The target is tetratricopeptide repeat protein 9B.

Target sequence: PESREIQKAVEFKAEGNRCYKEKKFREAIGKYHRALLQLKGVQGRAGAGSPEQSPPGPGRRPLSEEQLRLVESTEVECYDSL

Starting antibody Fv, numbered sequentially along each chain: VH: QVQLQESGPGLVKPSETLSLTCTVSGFKIDAAEWHWVRQAPGKGLEWLGVIAAGEPARYNTPFTSRLTISVDTSKNQFSLKLSSVTAADTAVYYCARLPLHDGAHWGQGTLVTVSS VL: EIVLTQSPDFQSVTPKEKVTITCRASQSVKILLHWYQQKPDQSPKLLIKHASTLQSGIPSRFSGSGSGTDFTLTINSLEAEDAATYYCQQFRDFIGTFGQGTKLEIK

Structure prediction before any mutation:
Amino acid sequence: PESREIQKAVEFKAEGNRCYKEKKFREAIGKYHRALLQLKGVQGRAGAGSPEQSPPGPGRRPLSEEQLRLVESTEVECYDSL
Amino acid sequence: QVQLQESGPGLVKPSETLSLTCTVSGFKIDAAEWHWVRQAPGKGLEWLGVIAAGEPARYNTPFTSRLTISVDTSKNQFSLKLSSVTAADTAVYYCARLPLHDGAHWGQGTLVTVSS
Amino acid sequence: EIVLTQSPDFQSVTPKEKVTITCRASQSVKILLHWYQQKPDQSPKLLIKHASTLQSGIPSRFSGSGSGTDFTLTINSLEAEDAATYYCQQFRDFIGTFGQGTKLEIK
């Protein structure tokens, strides 16, 4: 479930990149914002940020190391594109 | 190549609305996000808010009731209105494109003084 | 709101010394932390993006490090032209904040 949500964010970022290349700038910005909102949702449900920063809440699981890296790289790339 | 320039009145009376415009040249305004930042004399930088064309503006929490940021894509401009000003709003106001894929760009800043 | 706290507020330094300025975030900003230099009567200038990426045209004596909540700007062998105020900045979750600033002066 978290893996699928992270993949949706990656797809929104990729769509944003394609829109930007096509000079559809408003659409591209919208896609990057949707990617960031998706990543915020995943991080809130799976645990508050990285394990280093806060413990997971009751009944939540922290994201795997691989998932955390993908979330971080996707988030950075979205902000770099905005 | 990308240039930002603030414009607007340098003097505003207390309780009135401060209104500034940033003109962007060398870049299409709908291709990025745009920020307002201010700096009171002798003080630090204070982030006010951000806007992108087609998206709602976002504001620093203390300003949510008084601040409006808007975009005019036909003029390649974005604007700031700050209502109910006091002397505490005296500052240099900067428009900026903050650090994204091609670095950061700032206007030269414009001093707005709130005084009777 | 993410509060950024810089240390020190002010430092008087001798040329050629190493200078370290810290920035601590109240919540993790991962690597989304940026450093600016501002000289009197000038607009801020971006030095370092994403904690450690030195910007084009910035001298190599500047470097940045850190992630999460603790970040450092280092000036290795200070020069007189580095007298300025330095700010950290973050823009996570579409709300930006700046640190309060660190003023460096030359002795």

All structures and binding outcomes described here come from computation, not from experiment.

The first candidate, heavy-chain E33→Y/H101→R, improves the modelled interface and becomes the baseline. In CDR-H1, tyrosine keeps the glutamate's hydrogen bond to target H33 and its packing against L82, adding contact with I29 and a backbone hydrogen bond to L82. In CDR-H3, where histidine only grazed the target, arginine rests against target D80 and hydrogen-bonds to S81. This comparison alone cannot apportion the gain.

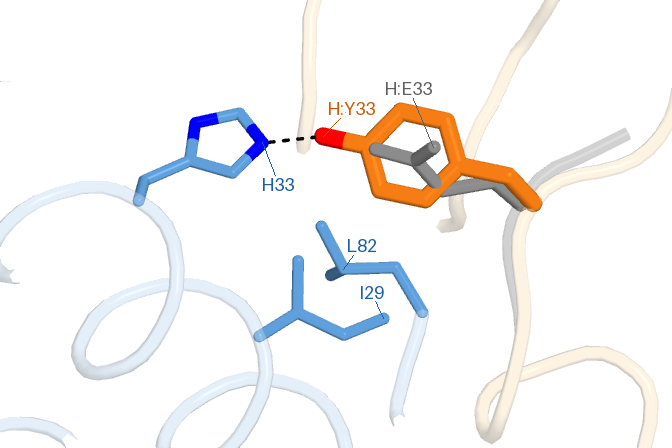
Heavy-chain E33→Y, with the old side chain in gray, the new one in orange, and target I29, H33 and L82 in blue. Dashes in these pictures mark polar contacts in a single prediction; the text follows the consensus of the predictions, so the two can differ.

Heavy-chain L100→T scores above the baseline and is carried forward. Leucine lay against target D80 and L82; threonine keeps only D80, while neighbouring heavy-chain R101 gains a backbone-to-backbone hydrogen bond with that residue. The smaller side chain may let CDR-H3 settle against the target's main chain.

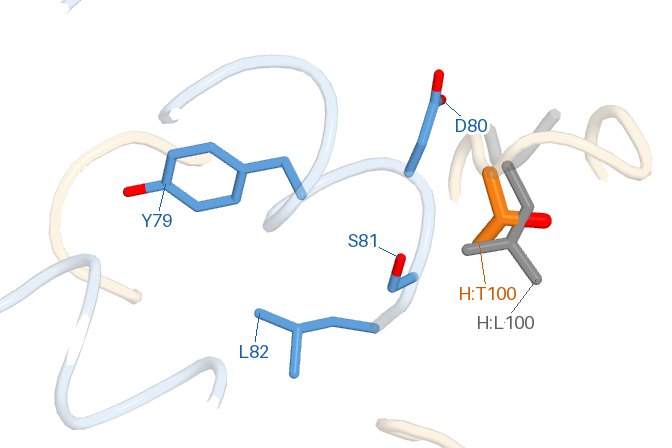
Heavy-chain L100→T beside target Y79, D80, S81 and L82.

With heavy-chain D30→W, predicted affinity is much lower. Either residue contacts target F25, but the binding pose shifts and heavy-chain R101 no longer lies against target D80. The bulky indole probably cannot fit without displacing the antibody.

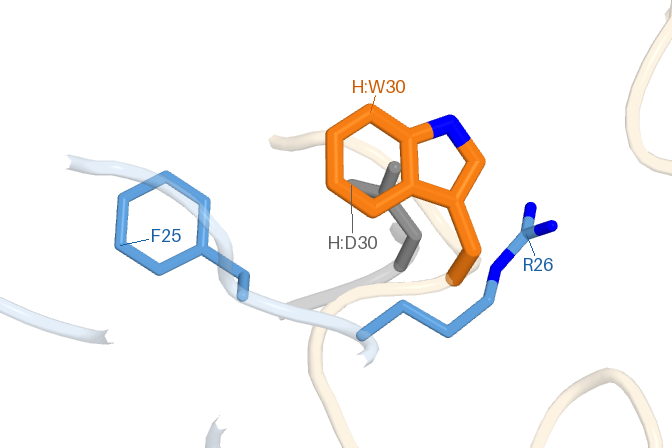
Heavy-chain D30→W with target F25 and R26.

Light-chain I31→R leaves the modelled interaction essentially unchanged and is not retained. Arginine in CDR-L1 forms a salt bridge with target E72 but gives up the isoleucine's contact with V76, so the electrostatic gain may simply offset a hydrophobic loss.

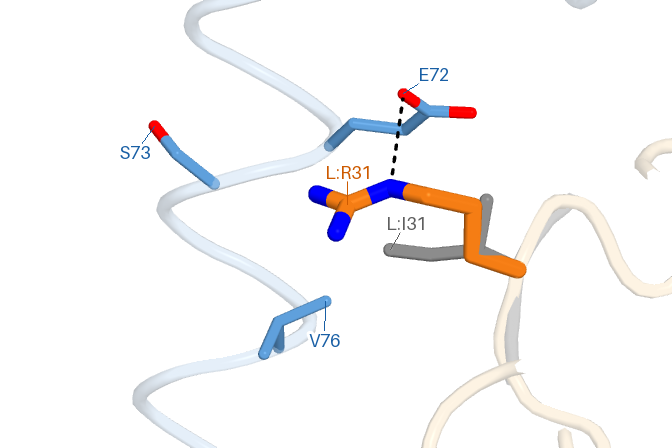
Light-chain I31→R near target E72, S73 and V76.

Heavy-chain R101→K scores about level with the baseline, and arginine stays. Lysine preserves the packing and backbone-to-backbone hydrogen bond with target D80 while losing the contacts with S81. This suggests that neither the guanidinium group nor its reach to S81 is essential.

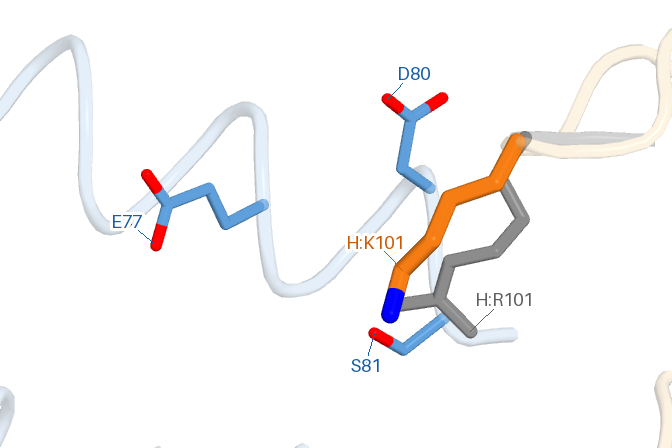
Heavy-chain R101→K with target E77, D80 and S81.

Light-chain F94→V makes the modelled interaction weaker. The CDR-L3 phenylalanine sits against target H33, L36 and L82, whereas valine merely brushes Y79. Although hydrophobic, valine appears too short to fill this largely nonpolar site.

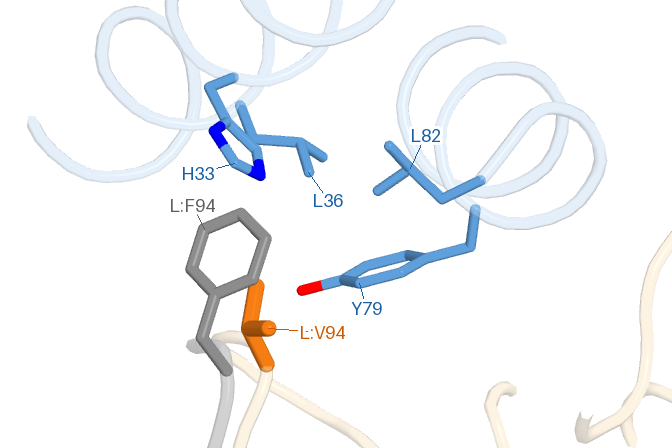
Light-chain F94→V among target H33, L36, Y79 and L82.

After heavy-chain A31→V, the modelled interface deteriorates. Both residues lie against target F25, so the contacts do not explain the loss. A branched side chain may be harder to accommodate in this part of CDR-H1.

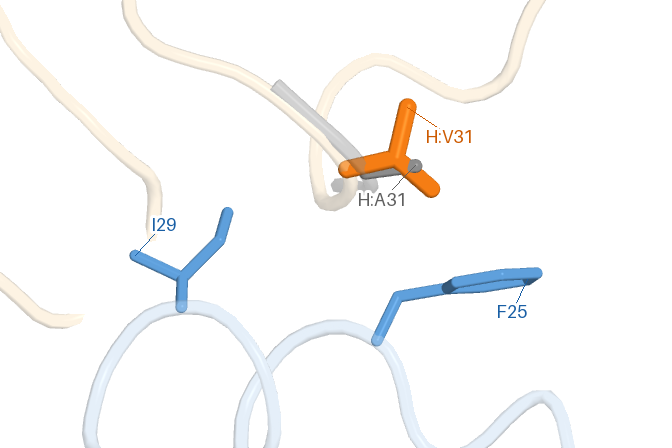
Heavy-chain A31→V beside target F25 and I29.

Heavy-chain R97→Q has no clear effect on predicted affinity and is not kept. At the base of CDR-H3, arginine only skims target L82, and glutamine makes no consistent contact. Elsewhere some contacts form and others lapse, apparently in balance.

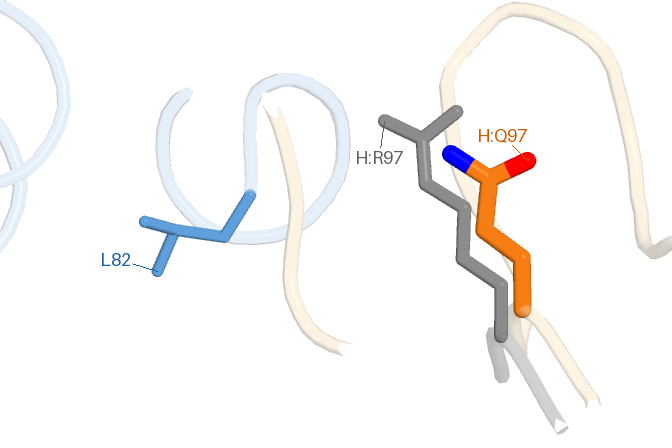
Heavy-chain R97→Q with target L82.

Light-chain F94→G scores below the baseline. Removing the side chain abolishes the packing with target H33, L36 and L82, leaving marginal contact with Y79. Together with the valine result, this points to a need for nonpolar bulk here.

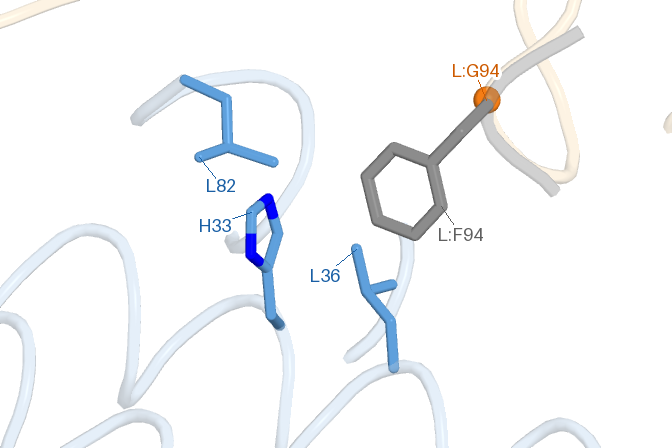
Light-chain F94→G near target H33, L36 and L82.

For light-chain F91→V, predicted affinity is lower. This CDR-L3 phenylalanine rests against target Y79, which valine scarcely reaches. The loss of packing between the aromatic residues is the likely cost.

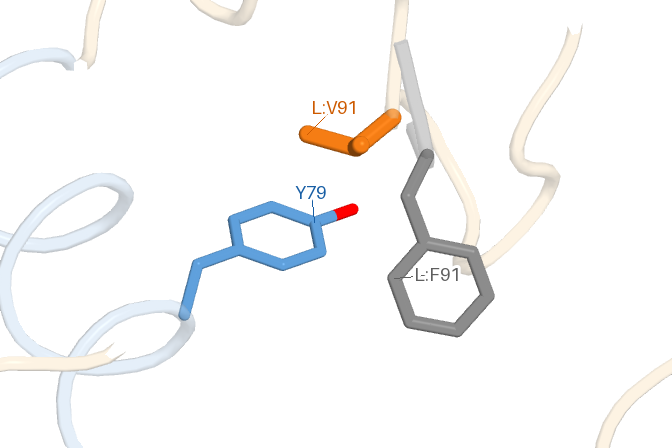
Light-chain F91→V beside target Y79.

The combination heavy-chain A52→V / light-chain F91→A weakens the modelled interaction. In CDR-H2, valine makes only the glancing contact with target I29 that alanine did, while the light-chain substitution largely removes contact with target Y79. The preceding candidate makes the missing ring a plausible cause, although the heavy-chain valine may also contribute.

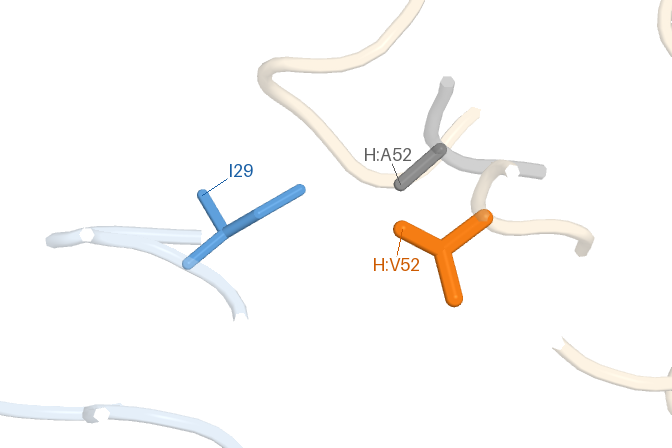
Heavy-chain A52→V with target I29.

Heavy-chain E55→D/R101→S scores below the baseline. The shorter acid in CDR-H2 loses the hydrogen bond to target H33 and has no stable partner. Serine retains packing and the backbone-to-backbone bond with target D80, but loses arginine's additional hydrogen bonding there and its contacts with S81. Reduced reach at either position could be responsible.

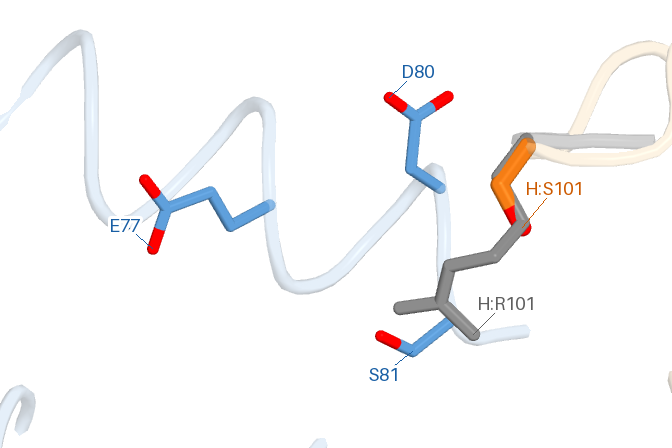
Heavy-chain R101→S near target E77, D80 and S81.

With heavy-chain A31→D / light-chain D93→N, the modelled interface deteriorates. Both positions keep their partners, target F25 for the first and target K40 and Y79 for the second, so the contacts offer no direct explanation. Placing a charge against F25 could be unfavourable, as could removing one beside K40.

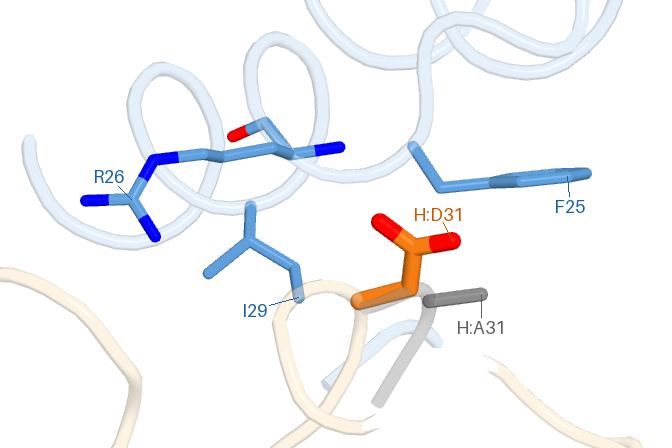
Heavy-chain A31→D with target F25, R26 and I29.

Heavy-chain Y33→E, which restores the starting residue, gives higher predicted affinity and becomes the baseline. The tyrosine it replaces contacts target I29 and L82 but by now lacks the hydrogen bond to target H33. Glutamate recovers that bond, gives up I29, and keeps both the packing and the backbone bond with L82. Light-chain F91 also gains a backbone hydrogen bond to target Y79. A carboxylate seems the better partner for the target histidine, which suggests that the first candidate's gain came from heavy-chain H101→R.

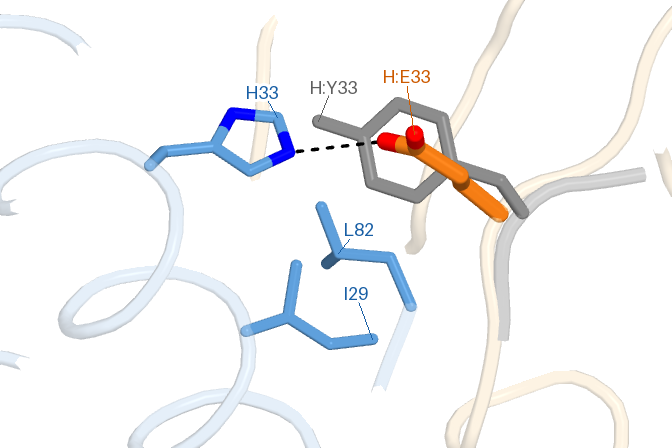
Heavy-chain Y33→E among target I29, H33 and L82.

Light-chain F94→I scores about the same as the new baseline, so phenylalanine remains. Isoleucine only grazes target H33 and Y79, whereas the ring lay against H33 and L36, and the contacts do not account for this tolerance. Its greater bulk than valine or glycine may help, though those were compared with a different baseline.

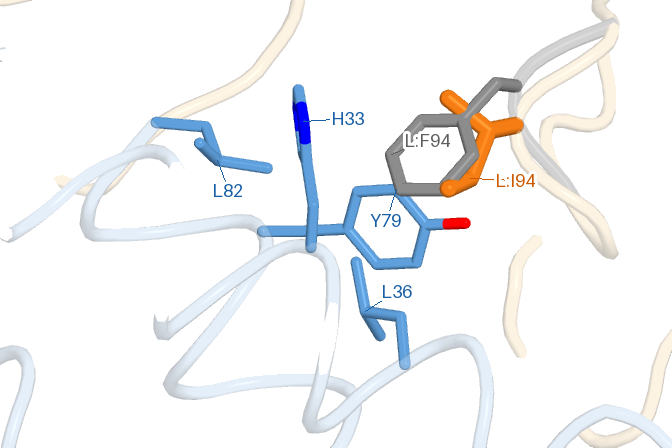
Light-chain F94→I with target H33, L36, Y79 and L82.

With heavy-chain E33→L/R101→K, the modelled interaction gets weaker. Leucine holds the contacts with target L82 but cannot hydrogen-bond to target H33, and lysine keeps those with D80 but loses S81. Because lysine alone was neutral on the previous baseline, the missing glutamate is the likelier cause.

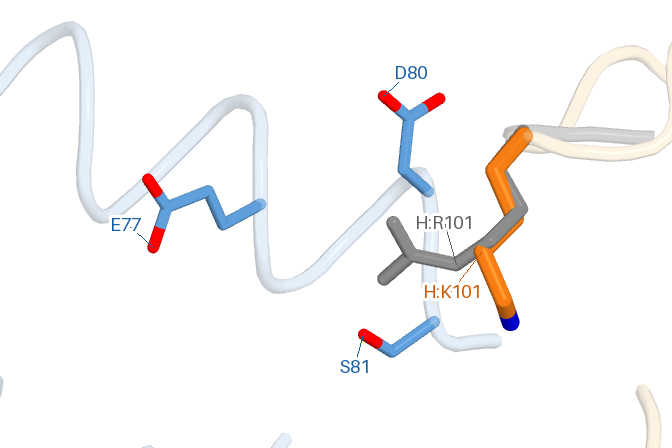
Heavy-chain R101→K beside target E77, D80 and S81.

Heavy-chain D30→V leaves predicted affinity about where it was and is not adopted. Valine contacts target F25 just as aspartate does. Set against the large loss with tryptophan, this suggests that size matters more than charge at this position.

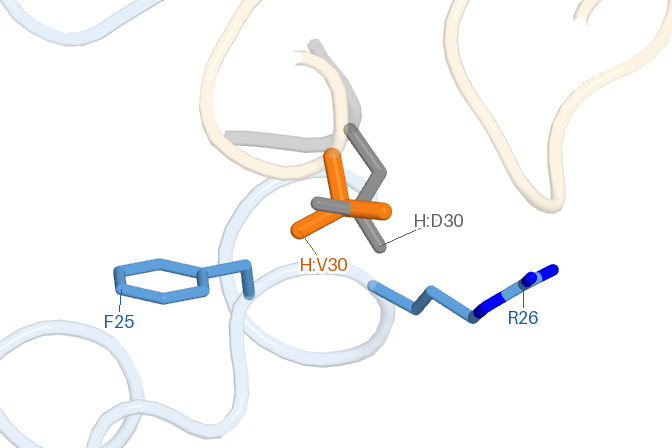
Heavy-chain D30→V near target F25 and R26.

The best design is the baseline reached with heavy-chain Y33→E. It differs from the starting antibody only by heavy-chain L100→T/H101→R, scores far above it, and has a confidently predicted interface.

Final sequence: VH: QVQLQESGPGLVKPSETLSLTCTVSGFKIDAAEWHWVRQAPGKGLEWLGVIAAGEPARYNTPFTSRLTISVDTSKNQFSLKLSSVTAADTAVYYCARLPTRDGAHWGQGTLVTVSS VL: EIVLTQSPDFQSVTPKEKVTITCRASQSVKILLHWYQQKPDQSPKLLIKHASTLQSGIPSRFSGSGSGTDFTLTINSLEAEDAATYYCQQFRDFIGTFGQGTKLEIK

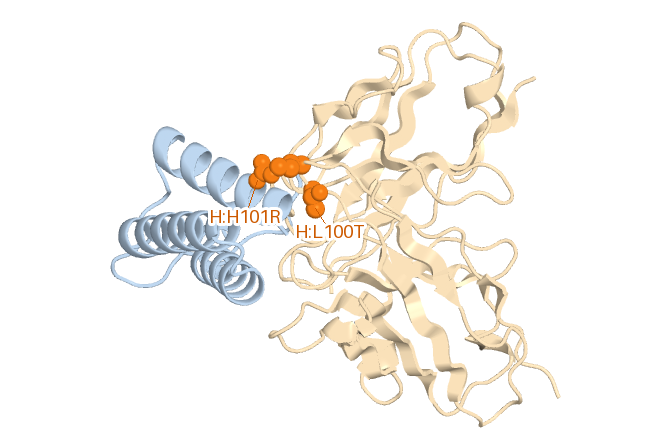
The whole final complex, with the target in pale blue, the antibody in pale orange, and the side chains that differ from the start as orange spheres.

The predictions favour a CDR-H3 that lies along target D80 and bonds to its backbone. Threonine is preferred to leucine at heavy-chain 100, and a long basic residue suits heavy-chain 101, where arginine and lysine perform similarly. At heavy-chain 33 they favour glutamate, which hydrogen-bonds to target H33 while resting against L82. CDR-L3 supplies nonpolar packing, with phenylalanine at light-chain 91 against target Y79 and a large hydrophobic residue, phenylalanine or isoleucine, at light-chain 94 near target H33. Salt bridges from light-chain K30 and K49 to target E75 and D80, respectively, are also modelled, although no candidate tests them.

Beside target F25, compact residues are preferred: aspartate or valine at heavy-chain 30 and alanine at heavy-chain 31. The predictions argue most strongly against tryptophan at heavy-chain 30, and also against valine at heavy-chain 31, small side chains at light-chain 91 or 94, and probably any residue at heavy-chain 33 that gives up the hydrogen bond to the target histidine.